# Mutations at an antibody interface with 2-oxo-4-hydroxy-4-carboxy-5-ureidoimidazoline decarboxylase

The target was 2-oxo-4-hydroxy-4-carboxy-5-ureidoimidazoline decarboxylase from the Terrabacteria group.

Target sequence: MNLEAVNLLSKEAFVERVGWVFEHSPWIAEQAWAQRPWASLEALQQSLVQVVQQAPKEAQLALLRAHPDLGSRARMAPASVAEQKGAGLDALSPAEYERIQALNRAYTGKFGFPFILAVRGKTKADILQAMEQRLHNSPEVEFQTALEEVFKIARFRLTDLLQRE

Starting antibody Fv, numbered sequentially along each chain: VH: DVQLQESGPGLVKPSQSLSLTCTVTGYSITDGREWNWIRQFPGNELEWMGYIDDDGSTYYNPSLKSRISITRDTSKNQFFLQLNPVTTEDTATYYCARPRGQSYIFAYWGQGTLVTVSA VL: DIKMTQSPSLMSASPGEKVTMTCSASSSVYLVYWYQQKPRSSPKPWIYLAVPLASGVPARFSGSGSGTSYSLTISSMEAEDAATYYCQQGDEDLYTFGAGTKLEIK

A model of the two together, with the target as the first chain:
């Protein structure tokens, strides 16, 4: 689907086709739709990001909390399954699985939301290193880092959407 | 936009089969996920019954698993509920419904059809 | 499965009053949604993910909560807010709804 087609979508169609780029958060696309038309992918992304940035902190936390744990064997959105499979998170050894689960518990215990990383182009070793390093961030730094990772994930998903059909 | 409409008999006898149709317009049932049946009892309690997915896979409420079947006809853009056998406790308004986007909030509902199970 | 318990089952409020209703989950959940239902209508999405409002929902509504305890608040009751409100969890494979809170105008 190209950007011209996106600009012509009704609100309901826009939310259906674009809203999935933010995990379980179609409210972001619902609110951004009023800012159509967009001249570029960057403008479209900026509209979506602005909705998140202007939302109350509690809504931002809800967005973060809606993400699955990395390496989770629980139900996930199809886009999250594909992204984690591309990073090899569907083929963890028992030891790797247990280590990732321990890091997920430590991170969520400290920050109150799951560890979020745009995993496209990363190895299991890159992911583990990021988990260990970011666990030492302050809560304020990590909250902003997590939101930035959500925006990167959305950008990858938007890029795929606008390249294809 | 997506529209859902329930149809079927409003009266069914106990021990018989309840069969309902959901007709979908404005969207192909093979392009979207989670085509659901939800019912609302006379006391207003809501119960999720199950769904059929875009690939034809089905998922059911365990409380109904022995009695429920959800199927589809993609050429007619319809999906179906069968509940067999029924008792008077199955008297309810039956909705077909679908979540918005990749979320679990039900944003698309039919108008609902009342089914009374009575001797 | 995760049971969602709403309280109170029935309440009333005068115009301008603050209204708060609660939804309690039998175990910790993250994906909590709220619906408004008026007579002879299907439920409508009202609050996503405990907090963000659905399109068209007045700003006097707010959602809050985490873990097992969630609430919906109306800062100043209006007559059009008289309805039944349902919470729902989406964390399990099995969706479950609260029994509803019926809100009436005095």
């Amino acid at each position: 689907m190209n950007l011209e087609a996106v600009n012509l979508l009704s609100k309901e169609a826009f939310v259906e086709r674009v809203g999935w780029v933010f995990e379980h958060s179609p409210w972001i696309a619902e609110q951004a739709w009023a800012q159509r038309p967009w001249a570029s992918l960057e403008a479209l992304q900026q509209s979506l990001v602005q909705v998140v940035q202007q939302a109350p902190k509690e809504a931002q936390l809800a967005l973060l909390r809606a993400h699955p744990d990395l390496g989770s064997r629980a139900r996930m959105a199809p886009a999250s399954v594909a992204e984690q499979k591309g990073a090899g998170l569907d083929a963890l050894s028992p030891a790797e699985y247990e280590r990732i689960q321990a890091l997920n518990r430590a991170y969520t215990g400290k920050f109150g939301f799951p560890f979020i990383l745009a995993v496209r182009g990363k190895t299991k070793a890159d992911i583990l290193q990021a988990m260990e390093q970011r666990l030492h961030n302050s809560p304020e730094v990590e909250f902003q880092t997590a939101l930035e990772e959500v925006f990167k994930i959305a950008r990858f998903r938007l890029t795929d959407l606008l390249q294809r059909e | 936009d997506v529209q859902l409409q329930e149809s079927g008999p409003g009266l069914v006898k106990p021990s018989q089969s309840l069969s309902l149709t959901c007709t979908v317009t404005g969207y192909s049932i093979t392009d979207g996920r989670e085509w659901n049946w939800i019912r609302q009892f006379p006391g207003n309690e809501l119960e999720w019954m199950g769904y059929i997915d875009d690939d034809g896979s089905t998922y059911y409420n365990p409380s109904l698993k022995s009695r429920i079947s959800i199927t589809r006809d993609t050429s007619k853009n319809q999906f179906f509920l069968q509940l067999n056998p029924v008792t008077t406790e199955d008297t309810a308004t039956y909705y077909c419904a679908r979540p918005r986007g990749q979320s679990y909030i039900f944003a698309y509902w039919g108008q609902g059809t009342l089914v009374t199970v009575s001797a | 499965d995760i049971k969602m318990t709403q309280s109170p089952s029935l309440m009333s409020a005068s115009p301008g009053e603050k209204v708060t209703m609660t939804c309690s989950a039998s175990s910790s959940v993250y994906l909590v949604y709220w619906y408004q239902q008026k007579p002879r209508s299907s439920p409508k999405p009202w609050i996503y993910l405990a907090v963000p409002l659905a399109s068209g929902v007045p700003a006097r509504f707010s959602g809050s909560g985490s873990g097992t305890s969630y609430s919906l608040t109306i800062s100043s009751m209006e007559a059009e807010d008289a309805a039944t409100y349902y919470c729902q969890q989406g964390d399990e494979d099995l969706y479950t709804f609260g029994a509803g809170t019926k809100l009436e105008i005095k």

All structures and effects on binding described here were predicted computationally rather than measured.

## Heavy Q to Y at position 102 and light S to R at position 55

In the starting design, the first parent, heavy Q102 in CDR-H3 rested against target W20 and made a backbone hydrogen bond to H24. Light S55 in CDR-L2 hydrogen-bonded to target K11 and E30. All told, the variant with Y102 and R55 was predicted to bind far more weakly, and the parent was kept. It could not be placed reliably on the target, so its contacts offered no explanation.

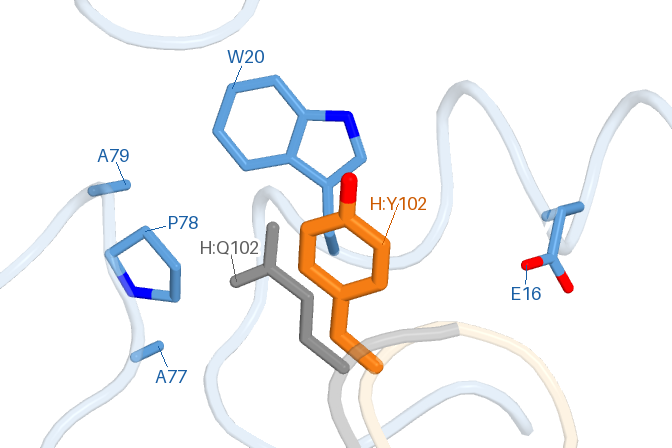
Heavy Q to Y at position 102 near target W20 and A77 to A79, with the old side chain gray, the new one orange and the target's residues blue. The close-ups each come from a single predicted structure, whose polar contacts are dashed; the discussion ignores those that don't recur across predictions.

## Heavy R to Y at position 100 and S to N at position 103

Within CDR-H3, heavy R100 formed salt bridges with target E12 and E30 and lay over V15 and P26, while heavy S103 touched P26. Predicted affinity rose sharply with Y100 and N103, and this design became the parent. Y100 covered target V15, E16 and P26, whereas N103 only grazed H24 to P26. Heavy Q102 also gained contacts with target P78 and A79. A ring may have suited the nonpolar patch better than a charge, although the mutations' contributions could not be separated.

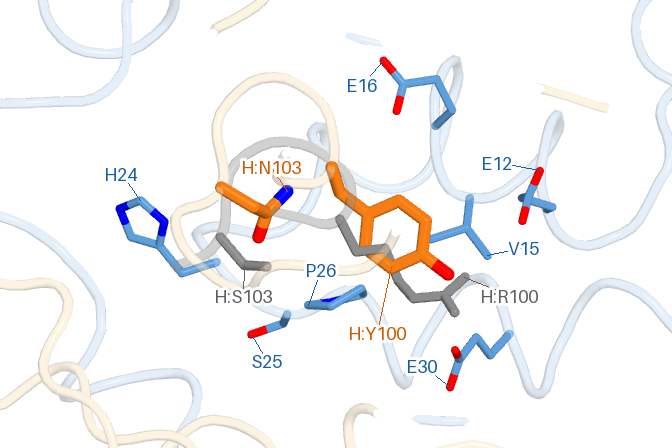
Heavy R to Y at position 100 and S to N at position 103, with target E12, V15, E16, H24 to P26 and E30.

## Heavy N to S at position 103 and light E to D at position 92

Heavy N103 had only faint contact with target H24 to P26, and light E92 in CDR-L3 made a backbone hydrogen bond to target R75. With S103 and D92, the modelled complex seemed much more loosely bound, and neither was retained. S103 remained marginal, D92 scarcely reached target R75, and light D93 lost a contact with it too. A disturbed hold on R75 was a plausible cause, but the serine may also have mattered.

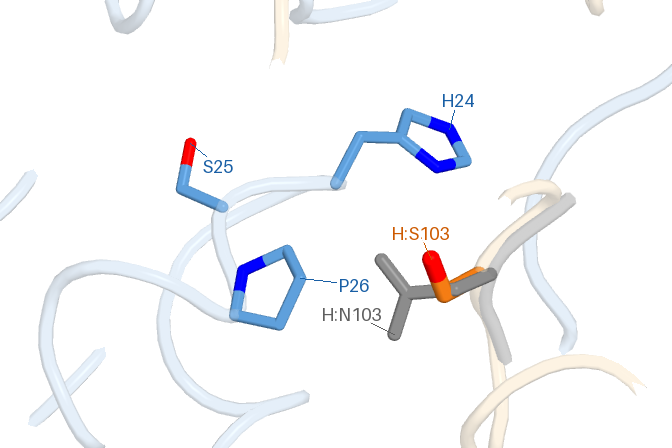
Heavy N to S at position 103, beside target H24, S25 and P26.

## Light Y to R at position 30

Light Y30 in CDR-L1 leaned against target A66. The arginine variant was predicted to bind more strongly and became the parent. R30 hydrogen-bonded to the backbone of target R65 and H67, where a helix gives way to a loop. Carbonyls at a helix end often lack partners, which probably favored a long, positively charged donor.

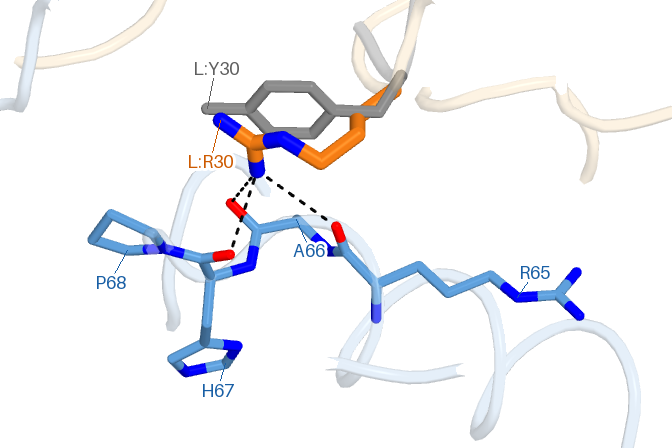
Light Y to R at position 30, with target R65 to P68.

## Heavy Q to Y at position 102 and light L to R at position 53

Heavy Q102 contacted target W20 and P78 and hydrogen-bonded to H24 and the A79 backbone. Light L53 in CDR-L2 merely brushed target W27 and E30. Predicted affinity for the variant with Y102 and R53 fell steeply, so the parent stood. Y102 kept the H24 bond and met A77 and P78, but gave up W20 and the A79 bond, while R53 stayed peripheral. Both designs containing Y102 had fared badly, suggesting that glutamine fitted better, though each carried a second mutation.

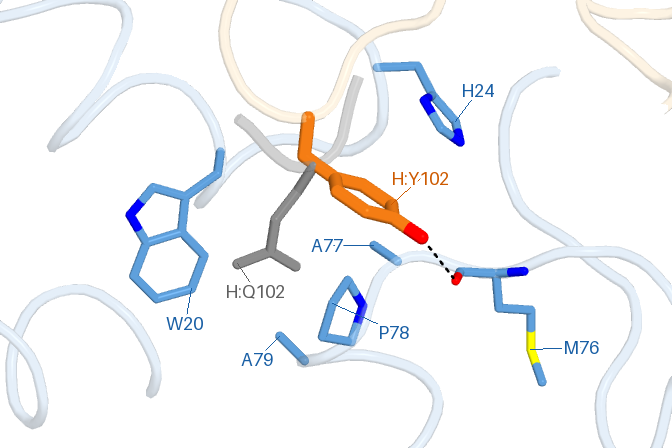
Heavy Q to Y at position 102, among target W20, H24 and M76 to A79.

## Heavy A to Y at position 107

Heavy A107 in CDR-H3 had no lasting contact with the target. With tyrosine there, the modelled complex seemed about as tightly bound, and the mutation was not kept. Y107 reached and hydrogen-bonded to target E12, and heavy Y27 gained a bond to target E16. Such bonds to exposed glutamates may have done little more than replace bonds to water.

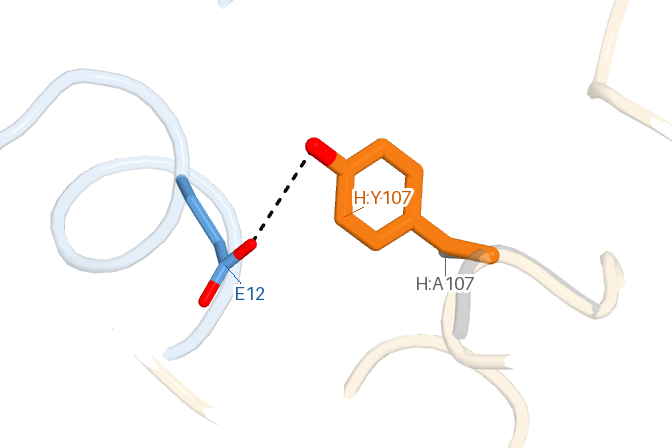
Heavy A to Y at position 107, next to target E12.

## Heavy Y to F at position 104 and light P to V at position 52

Heavy Y104 in CDR-H3 sat against target H24 and R75, and light P52 in CDR-L2 against target W27 and A59. Overall, the variant with F104 and V52 was predicted to bind more strongly, and both were carried forward. Each new residue kept its predecessor's partners, while heavy Q102 lost its bond to target H24. The contacts did not explain the gain, though the tyrosine hydroxyl appeared dispensable.

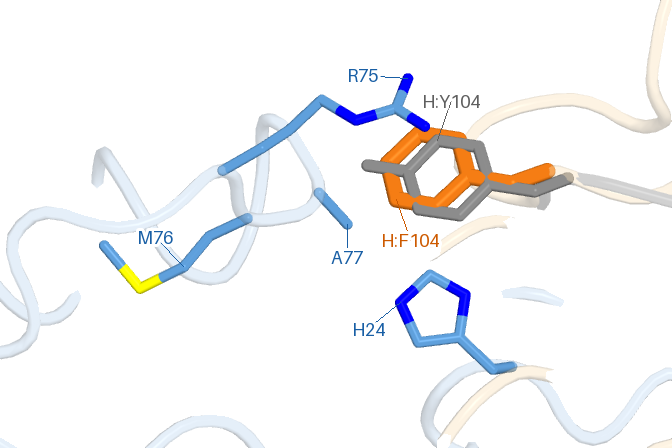
Heavy Y to F at position 104, with target H24 and R75 to A77.

## Heavy E to Y at position 34

Heavy E34 in CDR-H1 formed a salt bridge with target R75. Predicted affinity dropped sharply for the tyrosine variant, which was discarded. Y34 only skimmed target P78, and neighboring heavy R33 lost its contact with that proline. Because the mutation was made alone, it pointed to a real need for the acid that paired with R75, although the ring's bulk may have added to the cost.

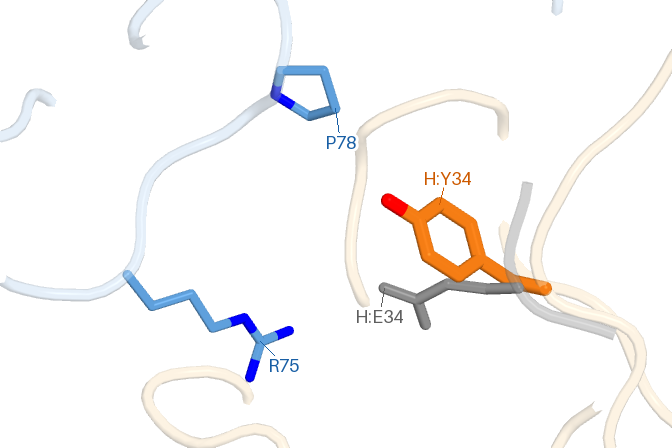
Heavy E to Y at position 34, near target R75 and P78.

## Heavy Y to L at position 100

Heavy Y100 lay across target V15 and P26. With leucine in its place, the modelled complex seemed just as tightly bound, and tyrosine was retained. L100 covered the same residues and touched target E16. The patch therefore appeared to need nonpolar cover more than an aromatic ring in particular.

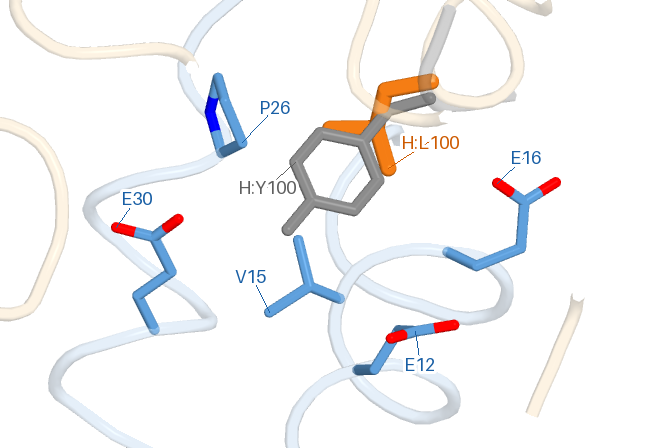
Heavy Y to L at position 100, with target E12, V15, E16, P26 and E30.

## Heavy Y to R at position 100 and F to R at position 104

Heavy Y100 covered target V15 and P26, and heavy F104 adjoined target H24 and R75. All told, the double arginine variant was predicted to bind more weakly, leaving the parent in place. R100 recovered the salt bridges to target E12 and E30, but R104 left H24 and brought a positive charge close to R75, which lost its bond to light G90. Repulsion there may have outweighed the bridges, or arginine may have been poorer at both positions.

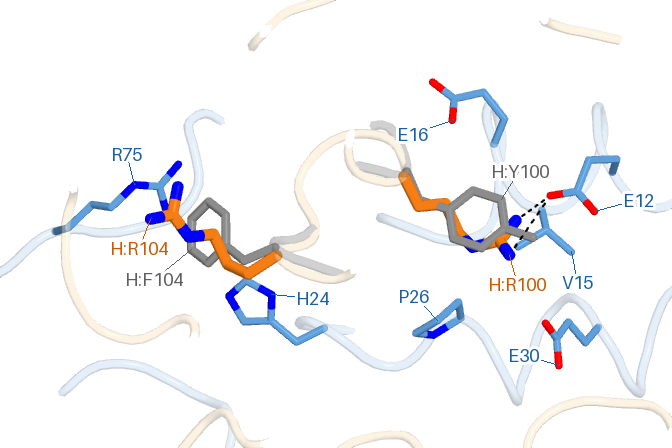
Heavy Y to R at position 100 and F to R at position 104, with target E12, V15, H24, P26, E30 and R75.

## Light R to Y at position 30

In this parent, light R30 donated a hydrogen bond to the backbone of target A66. Predicted affinity went down on reversion to tyrosine, so arginine stayed. Y30 rested against target R65 without bonding to the backbone. This mirrored the earlier gain and supported the inference that the helix end favored a flexible donor.

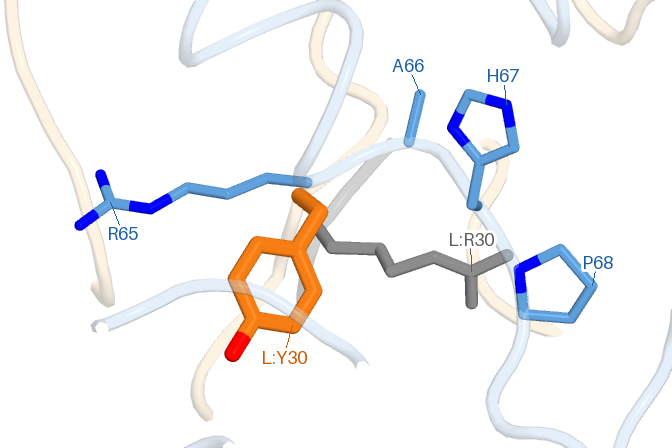
Light R to Y at position 30, alongside target R65 to P68.

## Light Y to E at position 95

Light Y95 in CDR-L3 touched and hydrogen-bonded to target R75. With glutamate there, the modelled complex seemed no more or less tightly bound, and the parent was kept. E95 formed a salt bridge with R75. Since heavy E34 and light D93 already paired with that arginine, another acid may only have compensated for the lost ring.

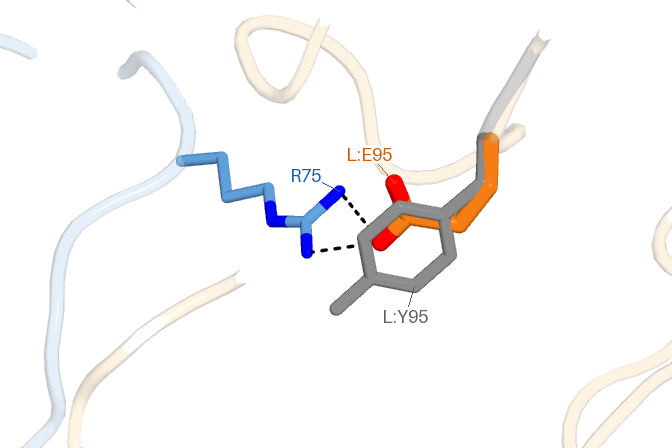
Light Y to E at position 95, beside target R75.

## Heavy Y to W at position 100 and light L to P at position 31

Heavy Y100 contacted target V15 and P26, while light L31 in CDR-L1 nestled against target H24 and A66. The variant with W100 and P31 was predicted to bind more weakly and was set aside. W100 extended its contacts to target E12 and E16, but P31 made no steady contact, and light E92 and D93 lost their bonds to target R75. Losing the leucine was a likely cost, though the tryptophan could not be excluded.

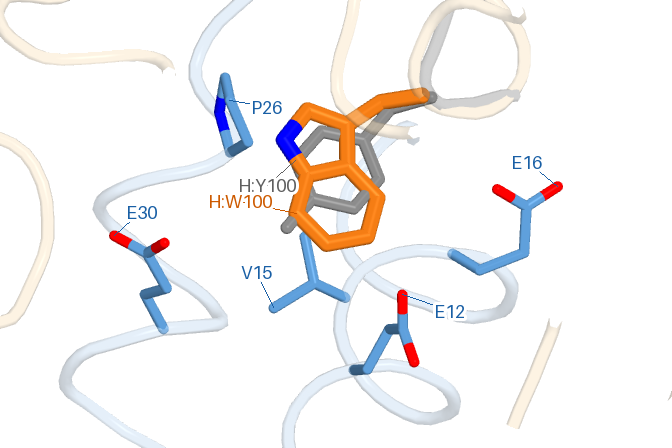
Heavy Y to W at position 100, with target E12, V15, E16, P26 and E30.

## Light L to F at position 49 and G to K at position 90

Light L49 in CDR-L2 fitted against target H24, A62 and A66, and light G90 in CDR-L3 bonded through its backbone to target R75. Predicted affinity fell greatly with F49 and K90, and neither was retained. F49 kept the leucine's partners and added target S25. K90 lost the backbone bond and placed a like charge near R75, whose salt bridge with heavy E34 disappeared. The lysine was thus the likelier cause, although it was not tested alone.

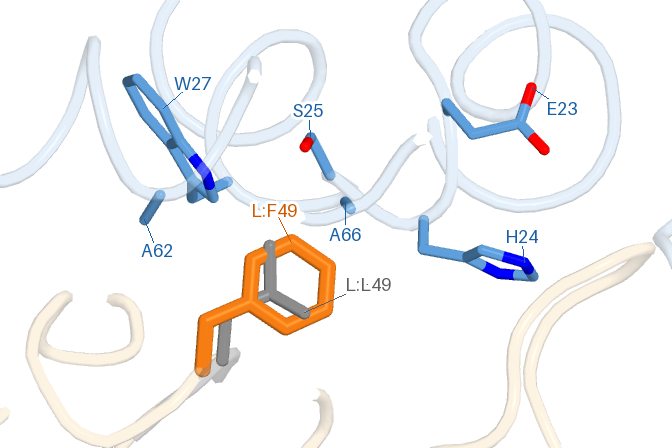
Light L to F at position 49, among target E23 to S25, W27, A62 and A66.

## Light Y to W at position 33

Light Y33 in CDR-L1 just reached target H24. With tryptophan, the modelled complex seemed about as tightly bound, and the parent was unchanged. W33 made fuller contact with H24, but light G90 lost its bond to target R75, and the two effects may have cancelled.

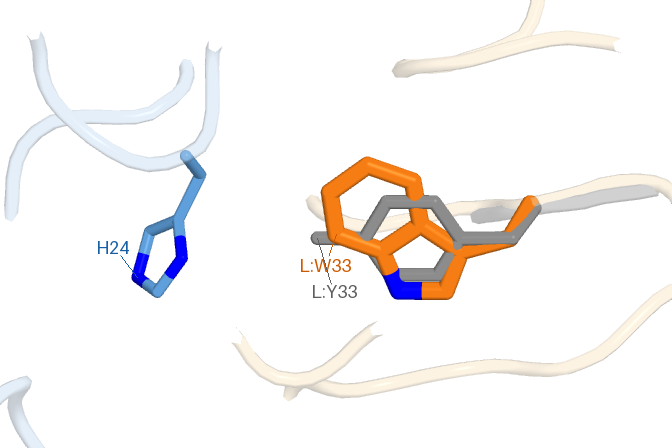
Light Y to W at position 33, next to target H24.

## Light L to M at position 31 and S to K at position 55

Light L31 touched target H24 and A66, and light S55 hydrogen-bonded to target K11 and E30. On balance, the variant with M31 and K55 was predicted to bind more weakly and was not adopted. M31 kept only H24, while K55 held E30 but lost K11. Either loss could have been responsible. Like the earlier arginine at position 55, lysine was probably a poor neighbor for the positively charged K11.

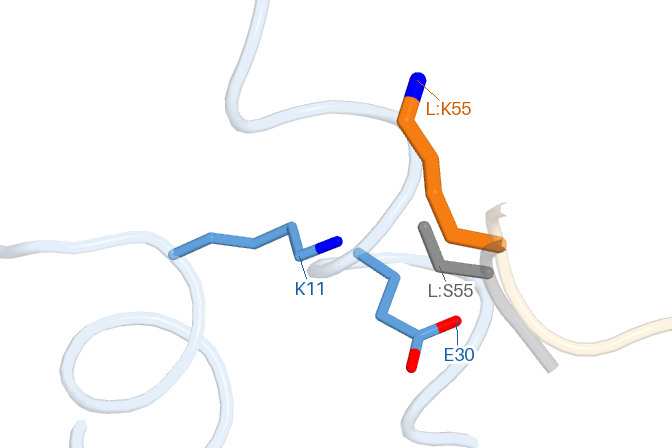
Light S to K at position 55, with target K11 and E30.

## Light Y to W at position 48

Light Y48, a framework residue, lay against target P26, W27 and E30 and hydrogen-bonded to E30. Predicted affinity for the tryptophan variant was far lower, and the parent was retained. W48 touched only P26, and light S55 also lost its backbone bond to E30. The site apparently depended on both the size and the hydroxyl of tyrosine.

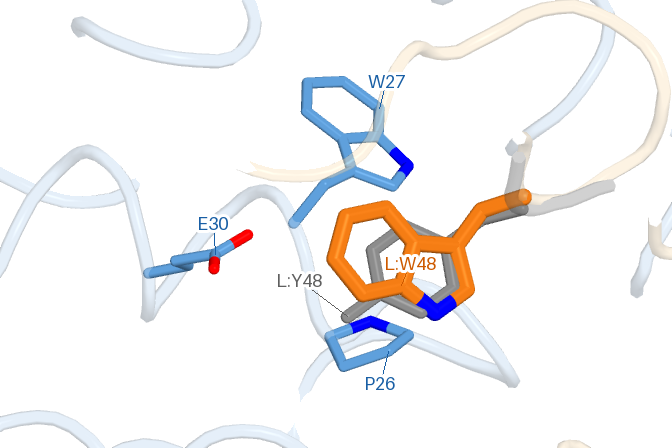
Light Y to W at position 48, against target P26, W27 and E30.

## The resulting design and the target's preferences

The best design carried heavy Y100, N103 and F104 with light R30 and V52. It was predicted to bind far more strongly than the starting antibody, through a confidently modelled interface.

Final sequence: VH: DVQLQESGPGLVKPSQSLSLTCTVTGYSITDGREWNWIRQFPGNELEWMGYIDDDGSTYYNPSLKSRISITRDTSKNQFFLQLNPVTTEDTATYYCARPYGQNFIFAYWGQGTLVTVSA VL: DIKMTQSPSLMSASPGEKVTMTCSASSSVRLVYWYQQKPRSSPKPWIYLAVVLASGVPARFSGSGSGTSYSLTISSMEAEDAATYYCQQGDEDLYTFGAGTKLEIK

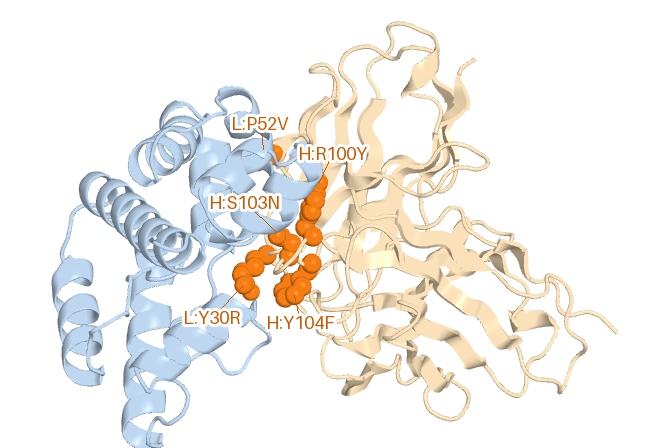
The whole final complex, with the target pale blue, the binder pale orange and side chains that differ from the start as orange spheres.

The predictions favored an acidic and hydrogen-bonding surround for target R75, supplied by heavy E34 and light D93, the backbones of light G90 and E92, and tyrosine or glutamate at light position 95. Designs that removed E34, shortened E92 or put a positive charge at light position 90 or heavy position 104 all fared worse.

Uncharged cover was favored elsewhere: tyrosine or leucine at heavy position 100 over target V15 and P26, phenylalanine at heavy position 104 against target H24 and R75, and light L31, L49 and V52 along target H24, W27 and the helix from A59 to A66. Single mutations supported arginine at light position 30 for the backbone at that helix's end, and tyrosine at light position 48 for target P26, W27 and E30. Evidence for heavy Q102, between target W20 and A79, and for a small polar residue at light position 55 came only from paired mutations.

Heavy R98 bridged target E16 throughout without being varied, but extra bonds to the exposed E12 and E16 brought no predicted gain. On the whole, the predictions favored preserving the bonds to target R75 and E30, keeping positive charge away from R75 and K11, and avoiding larger rings that displaced existing hydrogen bonds.